Mutating a minibinder against a Chlamydiia ferritin/DPS domain protein

Target sequence: MTINLNLDQSVRQQIAQFLSLILSDTYVLYVKTQNFHWNLIDSRFYALHNFLEKQYKELAEATDELAERIRMLGEQAPGSLKQFLEMTSLKESDGDLGGDDMLQKLLKDHESICGHLRERIDQSSELGDEGTADLLIQRLRAHEKAAWMLRSHF

Starting binder sequence: GPNSPRDPNNPDAKTPAAKARRKQLHRQIRRFKRLMRKAEERGDERGYQLFAATVAELKAQLAAV

In silico complex, binder last:
Amino acid sequence: MTINLNLDQSVRQQIAQFLSLILSDTYVLYVKTQNFHWNLIDSRFYALHNFLEKQYKELAEATDELAERIRMLGEQAPGSLKQFLEMTSLKESDGDLGGDDMLQKLLKDHESICGHLRERIDQSSELGDEGTADLLIQRLRAHEKAAWMLRSHF
Amino acid sequence: GPNSPRDPNNPDAKTPAAKARRKQLHRQIRRFKRLMRKAEERGDERGYQLFAATVAELKAQLAAV
């Protein structure tokens, strides 16, 4: 009742649920990227070790931005590993993979999140929350850039 | 006659706030039903479930007004 964003409570609740799905995918991808950064054995080690570090650091920052938007809408953000695993559309991975397999898994995950983001952007705009749509567009561009950089290794 | 826009002669069977609330709930139900059907058409199962739950909640609120 103290929140006046010119959005009905049902709209804010729905948008927070969209954001929670994206947050969960983002958090799982962050952990996967960090895992691959730690466990990489590859002739391109110096470049890939640094590249994957930059990628997971960007993802970690994005989780904070997504969670804070949920809070701005007046809703509780999911914050436990159990919640993230229950809501994510991604599959976890261990680090016992070749470098190309690691990069391919990350590429597929970034592309999957891009698809989900396009849906949630459209739905957020239709619900009248252009602030969330803008945030998700920024996320879409970040994931498209990451996917392009990963794809360029092949 | 005696009926003006500023002085309605009809008995207000419900408060103006209740009437406005029902109109708002009906509008939101139609909006979320449209989103639910679009999600179904696109195969967005997760979106469909979330919109369907919202429609059910709004219908419960409408019944309570």

The target is a ferritin/DPS domain-containing protein from Chlamydiia, possibly just one domain of it. Its site is mostly helical, with nonpolar Val11, Phe18, Leu21 and Leu127, polar Gln14, Gln17 and Gln123, and charged Glu119, Arg120, Asp122 and Glu126. The 65-residue binder meets it with two helices and the loop between them. All structures and binding effects described here are computed, not measured.

Each design is made from the current lead and compared with it, beginning with the starting binder. Mutations always refer to the binder.

1. What does D44S do in the loop between the helices? Prediction: It greatly impairs binding. Binder Asp44 forms a salt bridge with target Arg120 and a hydrogen bond with Gln123, despite lying against the like-charged Glu119. Serine is shorter and neutral, so it probably cannot hold this polar patch. The variant has no reliable pose and is dropped.

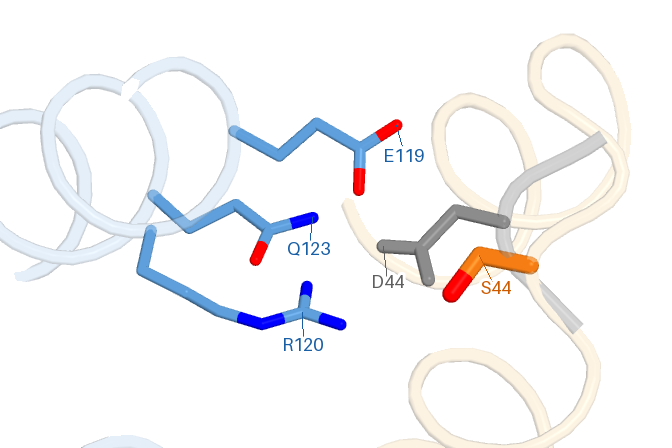
D44S overlaid on the lead's pose, with the old side chain gray, the new one orange, and target Glu119, Arg120 and Gln123 blue. Here and below, any dashes link polar atoms that lie close in one sampled model; the description keeps to bonds found in a majority of the models.

2. How does Q28L, in the first helix, fare? Prediction: Binding is essentially unchanged. Binder Gln28 hydrogen-bonds to target Asp8, whereas leucine simply rests against it, and binder Leu35 gains contact with target Gln123. The hydrogen bond appears replaceable, but the lead stays as it is.

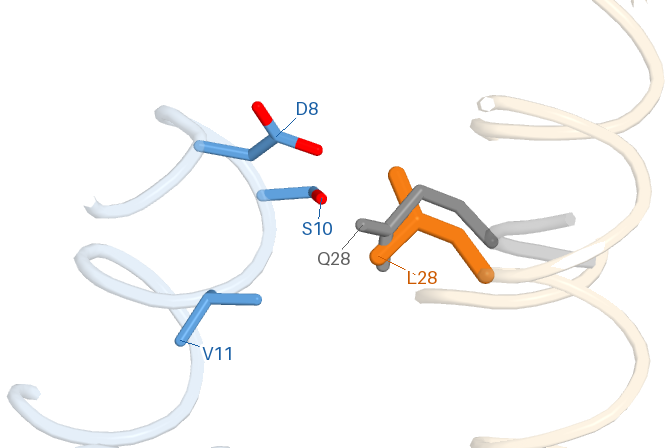
Q28L with target Asp8, Ser10 and Val11.

3. What happens with R27P in the same helix? Prediction: The effect is neutral. Neither arginine nor proline touches the target consistently. Binder Gln24 loses its hydrogen bond to target Asp8 while binder Gln28 gains one to Ser10, perhaps an even trade. Proline often disturbs helices, yet no net cost shows here. The mutation is not kept.

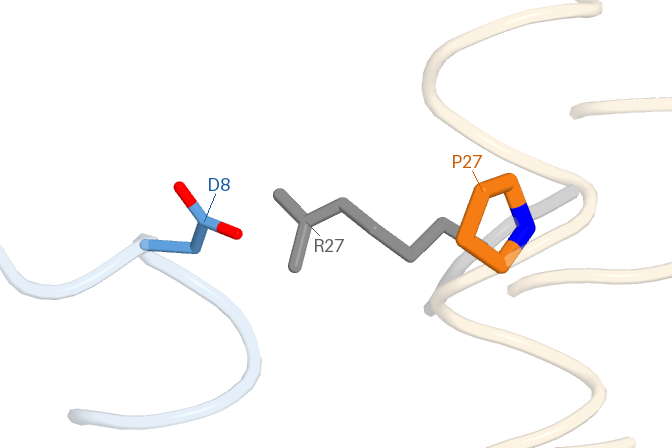
R27P with target Asp8.

4. What comes of combining F32Y, K38N, L50F and F51L? Prediction: The effect is strongly negative. In the lead, Phe32 sits against target Ser10, Val11, Gln14 and Leu127, and Lys38 pairs with Glu126. On the second helix, Leu50 meets target Gln17 and Phe18, and Phe51 meets Gln14, Phe18 and Gln123. The variant cannot be placed with confidence, and no single mutation can be blamed.

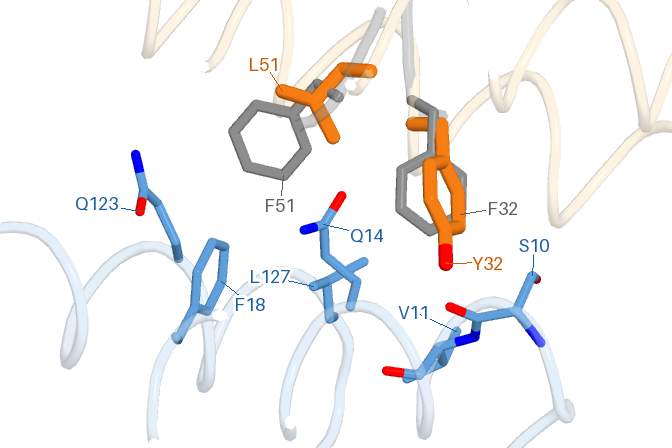
F32Y and F51L overlaid on the lead's pose, with target Ser10, Val11, Gln14, Phe18, Gln123 and Leu127.

5. What does K38E do in the first helix? Prediction: It impairs binding severely, leaving no dependable pose. Binder Lys38 forms a salt bridge with target Glu126. Glutamate would put a negative charge opposite that acid, so attraction probably turns into repulsion.

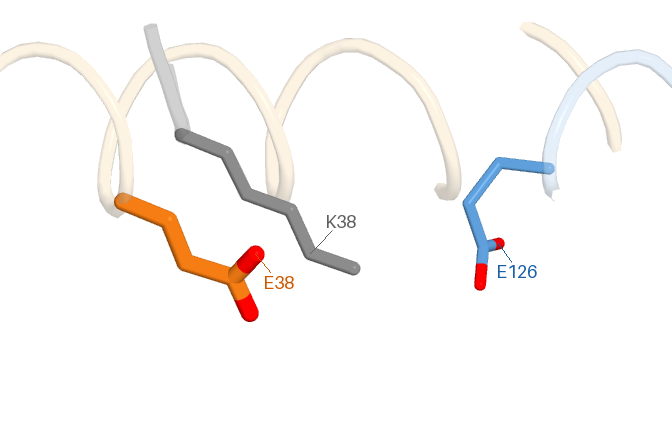
K38E with target Glu126.

6. How do F32K, R42T, R46Q and L58M work together? Prediction: They greatly impair binding, and the pose becomes uncertain. Lysine brings charge to the spot where binder Phe32 covers target Val11 and Leu127. Threonine gives up the salt bridge from binder Arg42 to target Asp122. Glutamine replaces Arg46, which lies against target Leu21 and hydrogen-bonds to the Met87 backbone, while binder Leu58 only grazes Ser10. Several of these changes could contribute.

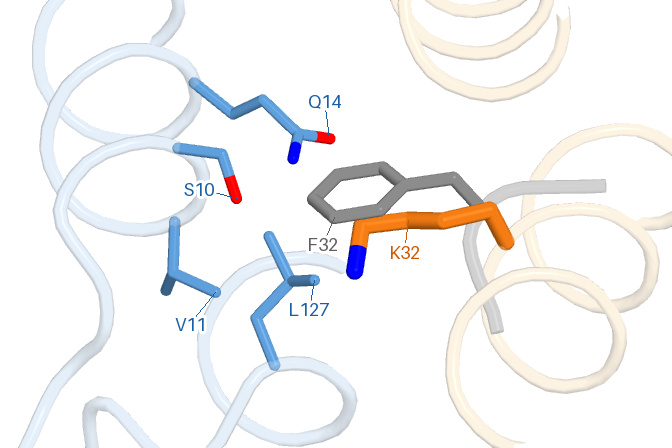
F32K with target Ser10, Val11, Gln14 and Leu127.

7. What is the effect of D44E in the connecting loop? Prediction: It is strongly negative, with no trustworthy pose. Glutamate keeps the charge of binder Asp44 but is one carbon longer. That may misalign it with target Arg120 and Gln123 or push it toward Glu119. Taken with D44S, this suggests that charge alone is insufficient and reach matters too.

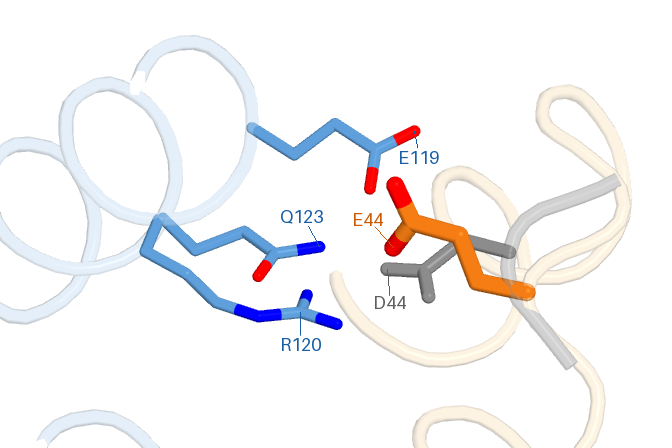
D44E overlaid on the lead's pose, with target Glu119, Arg120 and Gln123.

8. What follows from R27F, F32I, L35A and L50K? Prediction: Binding is heavily impaired. Binder Arg27 has no lasting contact to lose, but isoleucine reshapes the Phe32 contact with target Val11 and Leu127, alanine shortens the Leu35 side chain that reaches Glu126 and Leu127, and lysine puts charge beside target Phe18. Poorer nonpolar packing is plausible, though there is no reliable pose to check.

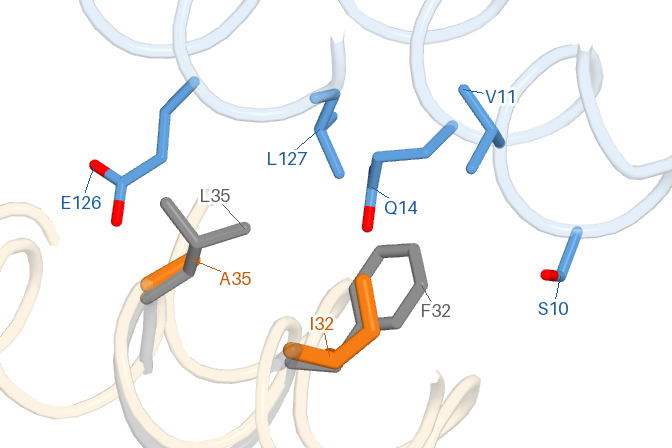
F32I and L35A overlaid on the lead's pose, with target Ser10, Val11, Gln14, Glu126 and Leu127.

9. How does R46M, in the second helix, affect the design? Prediction: The effect is large and negative, and the binder has no clear placement. Methionine could imitate the nonpolar stem of binder Arg46 against target Leu21, but it cannot donate the hydrogen bond to the Met87 backbone. Arginine's charged tip therefore seems to matter.

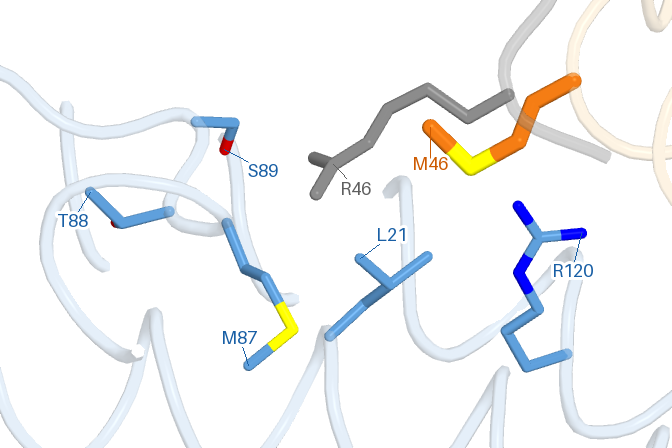
R46M with target Leu21, Met87, Thr88, Ser89 and Arg120.

10. What do R27E, L35M, D44L and F51Q do as a set? Prediction: They sharply impair binding, leaving the pose unresolved. Leucine cannot make the bonds of binder Asp44 to target Arg120 and Gln123, a likely cost given the earlier results there. However, glutamine also puts a polar group beside target Phe18, methionine alters the contact with Leu127, and position 27 reverses charge, so the cause is not isolated.

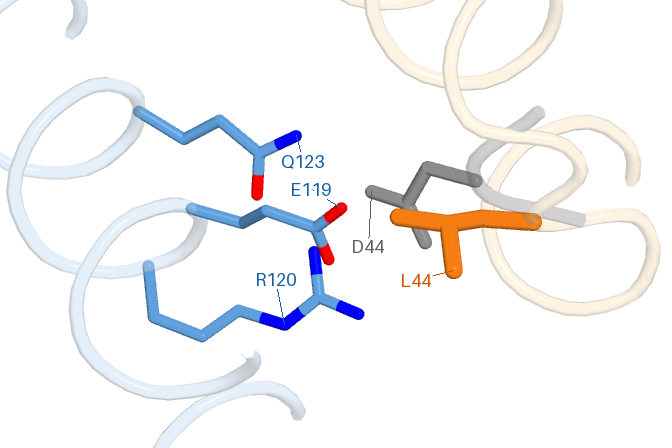
D44L overlaid on the lead's pose, with target Glu119, Arg120 and Gln123.

11. What does F51H do in the second helix? Prediction: Its effect is strongly negative. Binder Phe51 nestles among target Gln14, Phe18 and Gln123. Histidine retains a flat ring but is more polar, which probably suits the face of Phe18 poorly. No convincing pose emerges.

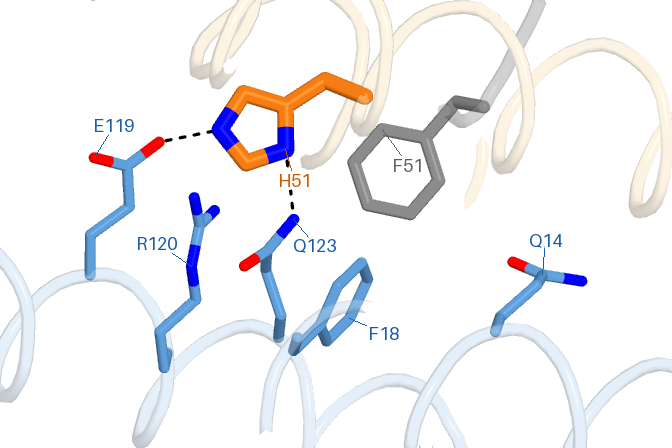
F51H with target Gln14, Phe18, Glu119, Arg120 and Gln123.

12. How does the combination of L35M, R46K, F51Y and L58V fare? Prediction: It greatly impairs binding, with no settled pose. Lysine keeps the charge of binder Arg46 but may miss the target Met87 backbone, and tyrosine adds a hydroxyl near target Phe18. The other mutations reshape side chains near target Leu127 and Ser10. Their separate effects are unknown, but chemically conservative swaps can evidently be costly together.

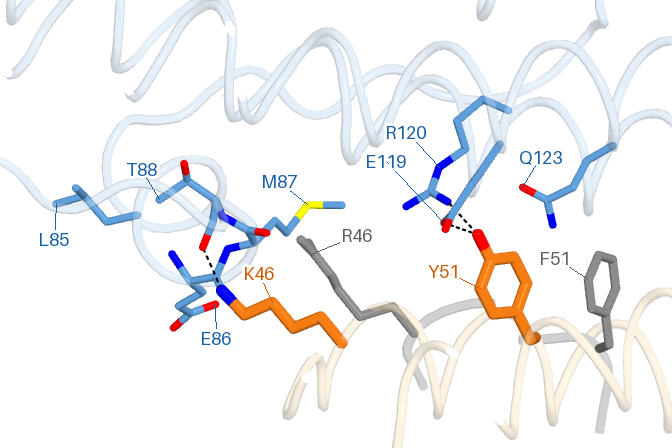
R46K and F51Y with target Leu85, Glu86, Met87, Thr88, Glu119, Arg120 and Gln123.

13. What happens with F51L alone? Prediction: It greatly improves binding. Leucine keeps the contacts with target Gln14 and Phe18 and gives up Gln123. Meanwhile binder Arg46 gains contact with target Ser89, and binder Leu50 with Leu21. A smaller side chain that remains nonpolar may let the second helix settle better. The same mutation was in design 4, where its companions apparently masked the benefit. This design becomes the current lead.

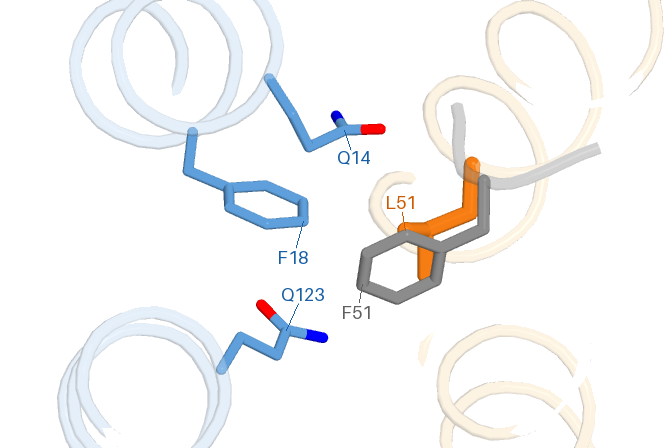
F51L with target Gln14, Phe18 and Gln123.

14. What does A13S do in the binder's opening loop? Prediction: It leaves binding about the same. Neither alanine nor serine makes a persistent contact with the target, so the added hydroxyl has no evident partner there. The lead keeps Ala13.

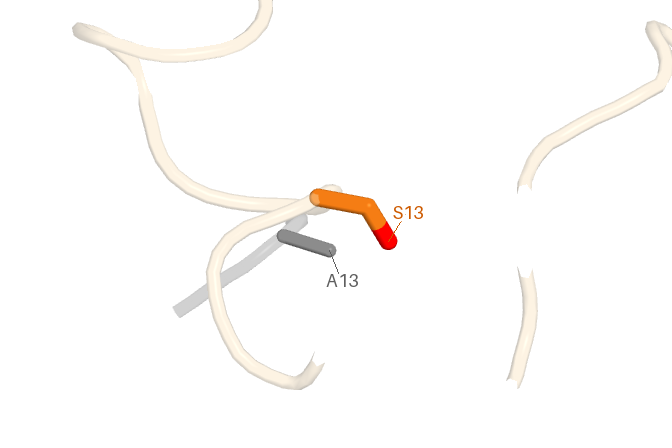
A13S, with no target residue close enough to be drawn.

15. What comes of Q24H, Q28I, R31F and L58Q together? Prediction: They impair binding. Binder His24 gains a hydrogen bond to target Asp8, but Ile28 loses one and only brushes Ile3, Asp8 and Ser10. Binder Phe31 rests on target Ile3 and Leu127, without the hydrogen bonds Arg31 makes to the Glu126 and Leu127 backbone. Position 58 still skims Ser10. The new contacts apparently do not repay the losses, though no mutation is singled out, and the set is discarded.

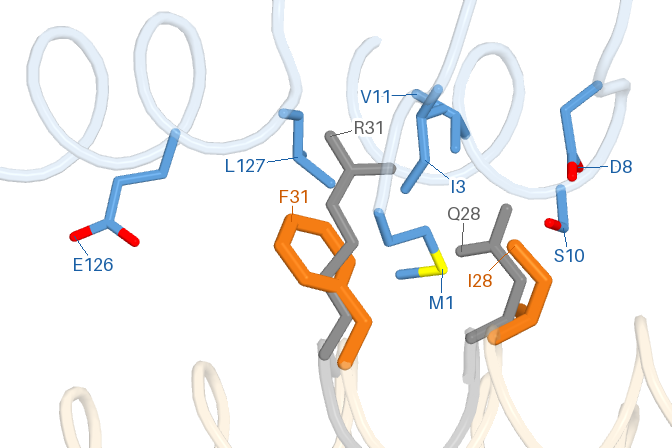
R31F and Q28I with target Met1, Ile3, Asp8, Ser10, Val11, Glu126 and Leu127.

16. How does R46H fare in the second helix? Prediction: The effect is negative. In the current lead, Arg46 touches target Leu21 and Ser89, forms a salt bridge with Asp25 and hydrogen-bonds to the Met87 backbone, although it lies near the like-charged Arg120. Histidine retains only the Leu21 contact. As with methionine, the loss suggests a need for arginine's long reach and charged tip.

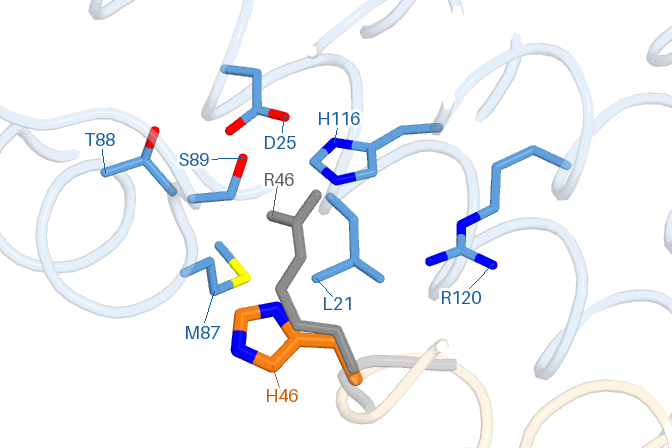
R46H with target Leu21, Asp25, Met87, Thr88, Ser89, His116 and Arg120.

17. What does D44Q do in the connecting loop? Prediction: It severely impairs binding, and no reliable pose remains. Glutamine would relieve the repulsion from target Glu119 and could still hydrogen-bond, but it is longer than aspartate and cannot form a salt bridge with Arg120. Like serine and glutamate, it seems to lack the needed combination of length and charge.

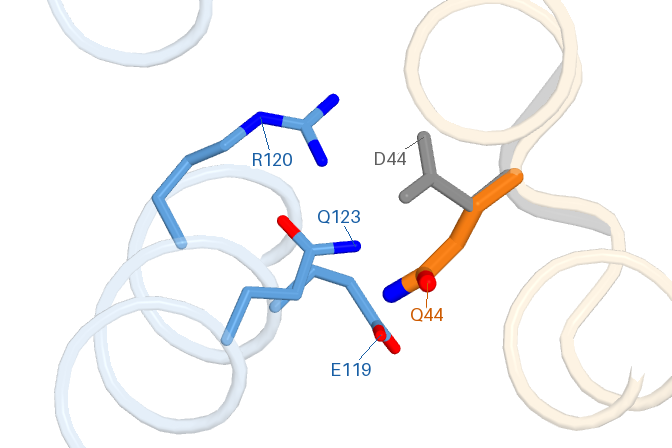
D44Q overlaid on the lead's pose, with target Glu119, Arg120 and Gln123.

18. What is the effect of D12E, Q28E, R31Q and E41R together? Prediction: It is positive. Binder Glu28 hydrogen-bonds to target Ser10 instead of Asp8, whose like charge is now close by. Binder Gln31 stays against target Leu127 but loses arginine's backbone hydrogen bonds, so those appear dispensable. Positions 12 and 41 make no regular target contact before or after. These contacts do not explain the gain, and no one mutation earns the credit. All four join F51L in the current lead.

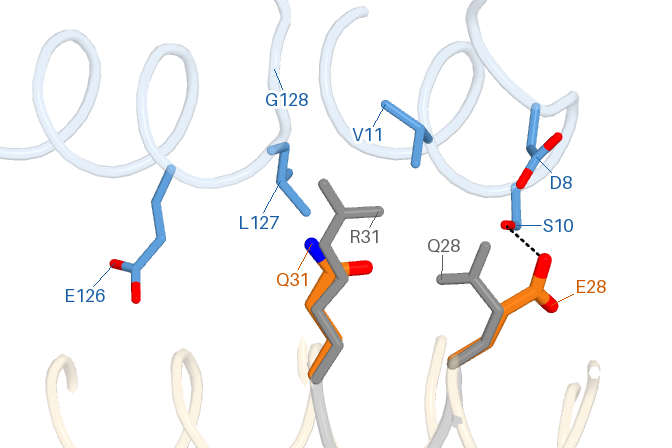
R31Q and Q28E with target Asp8, Ser10, Val11, Glu126, Leu127 and Gly128.

19. How does L50F, in the second helix, change things? Prediction: It greatly impairs binding. Phenylalanine touches target Gln17 and Leu21 just as binder Leu50 does. Elsewhere, binder Gln31 gains a hydrogen bond to the target Glu126 backbone, and binder Asp44 loses its packing against Glu119. The bulkier ring may shift the binder, but these small changes do not account for so large a loss. Leu50 stays.

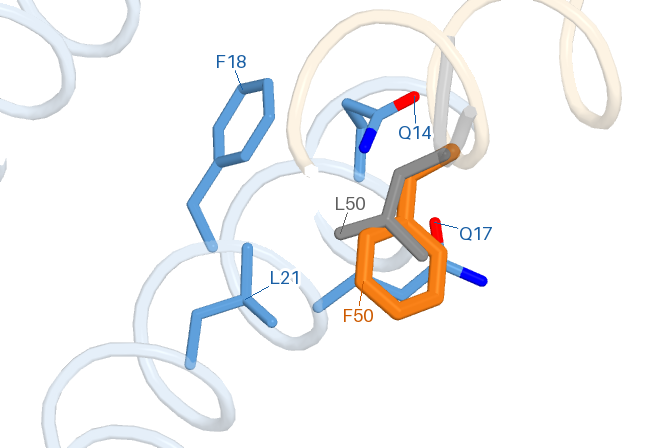
L50F with target Gln14, Gln17, Phe18 and Leu21.

The best overall is design 18, carrying D12E, Q28E, R31Q, E41R and F51L. It has a confidently modelled interface and is predicted to bind far better than the starting binder.

Final binder sequence: GPNSPRDPNNPEAKTPAAKARRKQLHREIRQFKRLMRKAERRGDERGYQLLAATVAELKAQLAAV

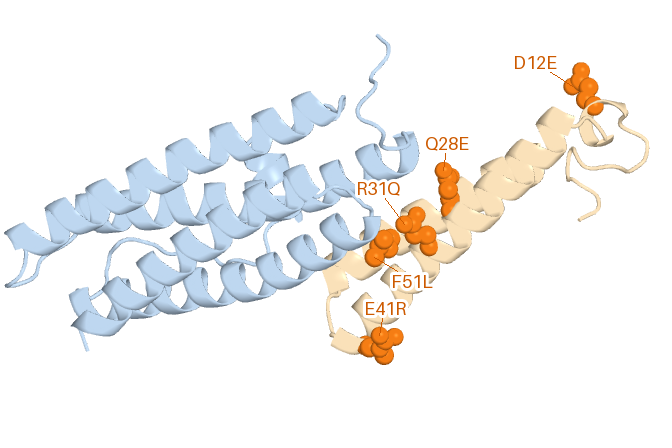
The final complex, with the target pale blue, the binder pale orange and the side chains that differ from the start as orange spheres.

What does this target want from a binder? The predictions favor compact nonpolar side chains on the second helix: Leu51 against target Gln14 and Phe18, and Leu50 against Gln17 and Leu21. Phenylalanine does much worse than leucine at either position, and histidine is poor at 51. Nearby, binder Thr54 hydrogen-bonds to target Gln14. On the first helix, Phe32 covers target Val11 and Leu127, and Leu35 adjoins Leu127. Both are sensible to keep, although they are changed only in combinations.

Around this packing, the predictions favor well-placed charges. Binder Asp44 suits target Arg120 and Gln123, where serine, glutamate and glutamine all fare badly. Binder Arg46 reaches target Asp25 and the Met87 backbone, and neither methionine nor histidine substitutes for it. Binder Arg34, Lys38 and Arg42 face the acidic strip of target Glu119, Asp122 and Glu126, and an acid at 38 is to be avoided. Binder positions 13, 27 and 28 appear more forgiving, while position 31 can be glutamine as part of the final combination.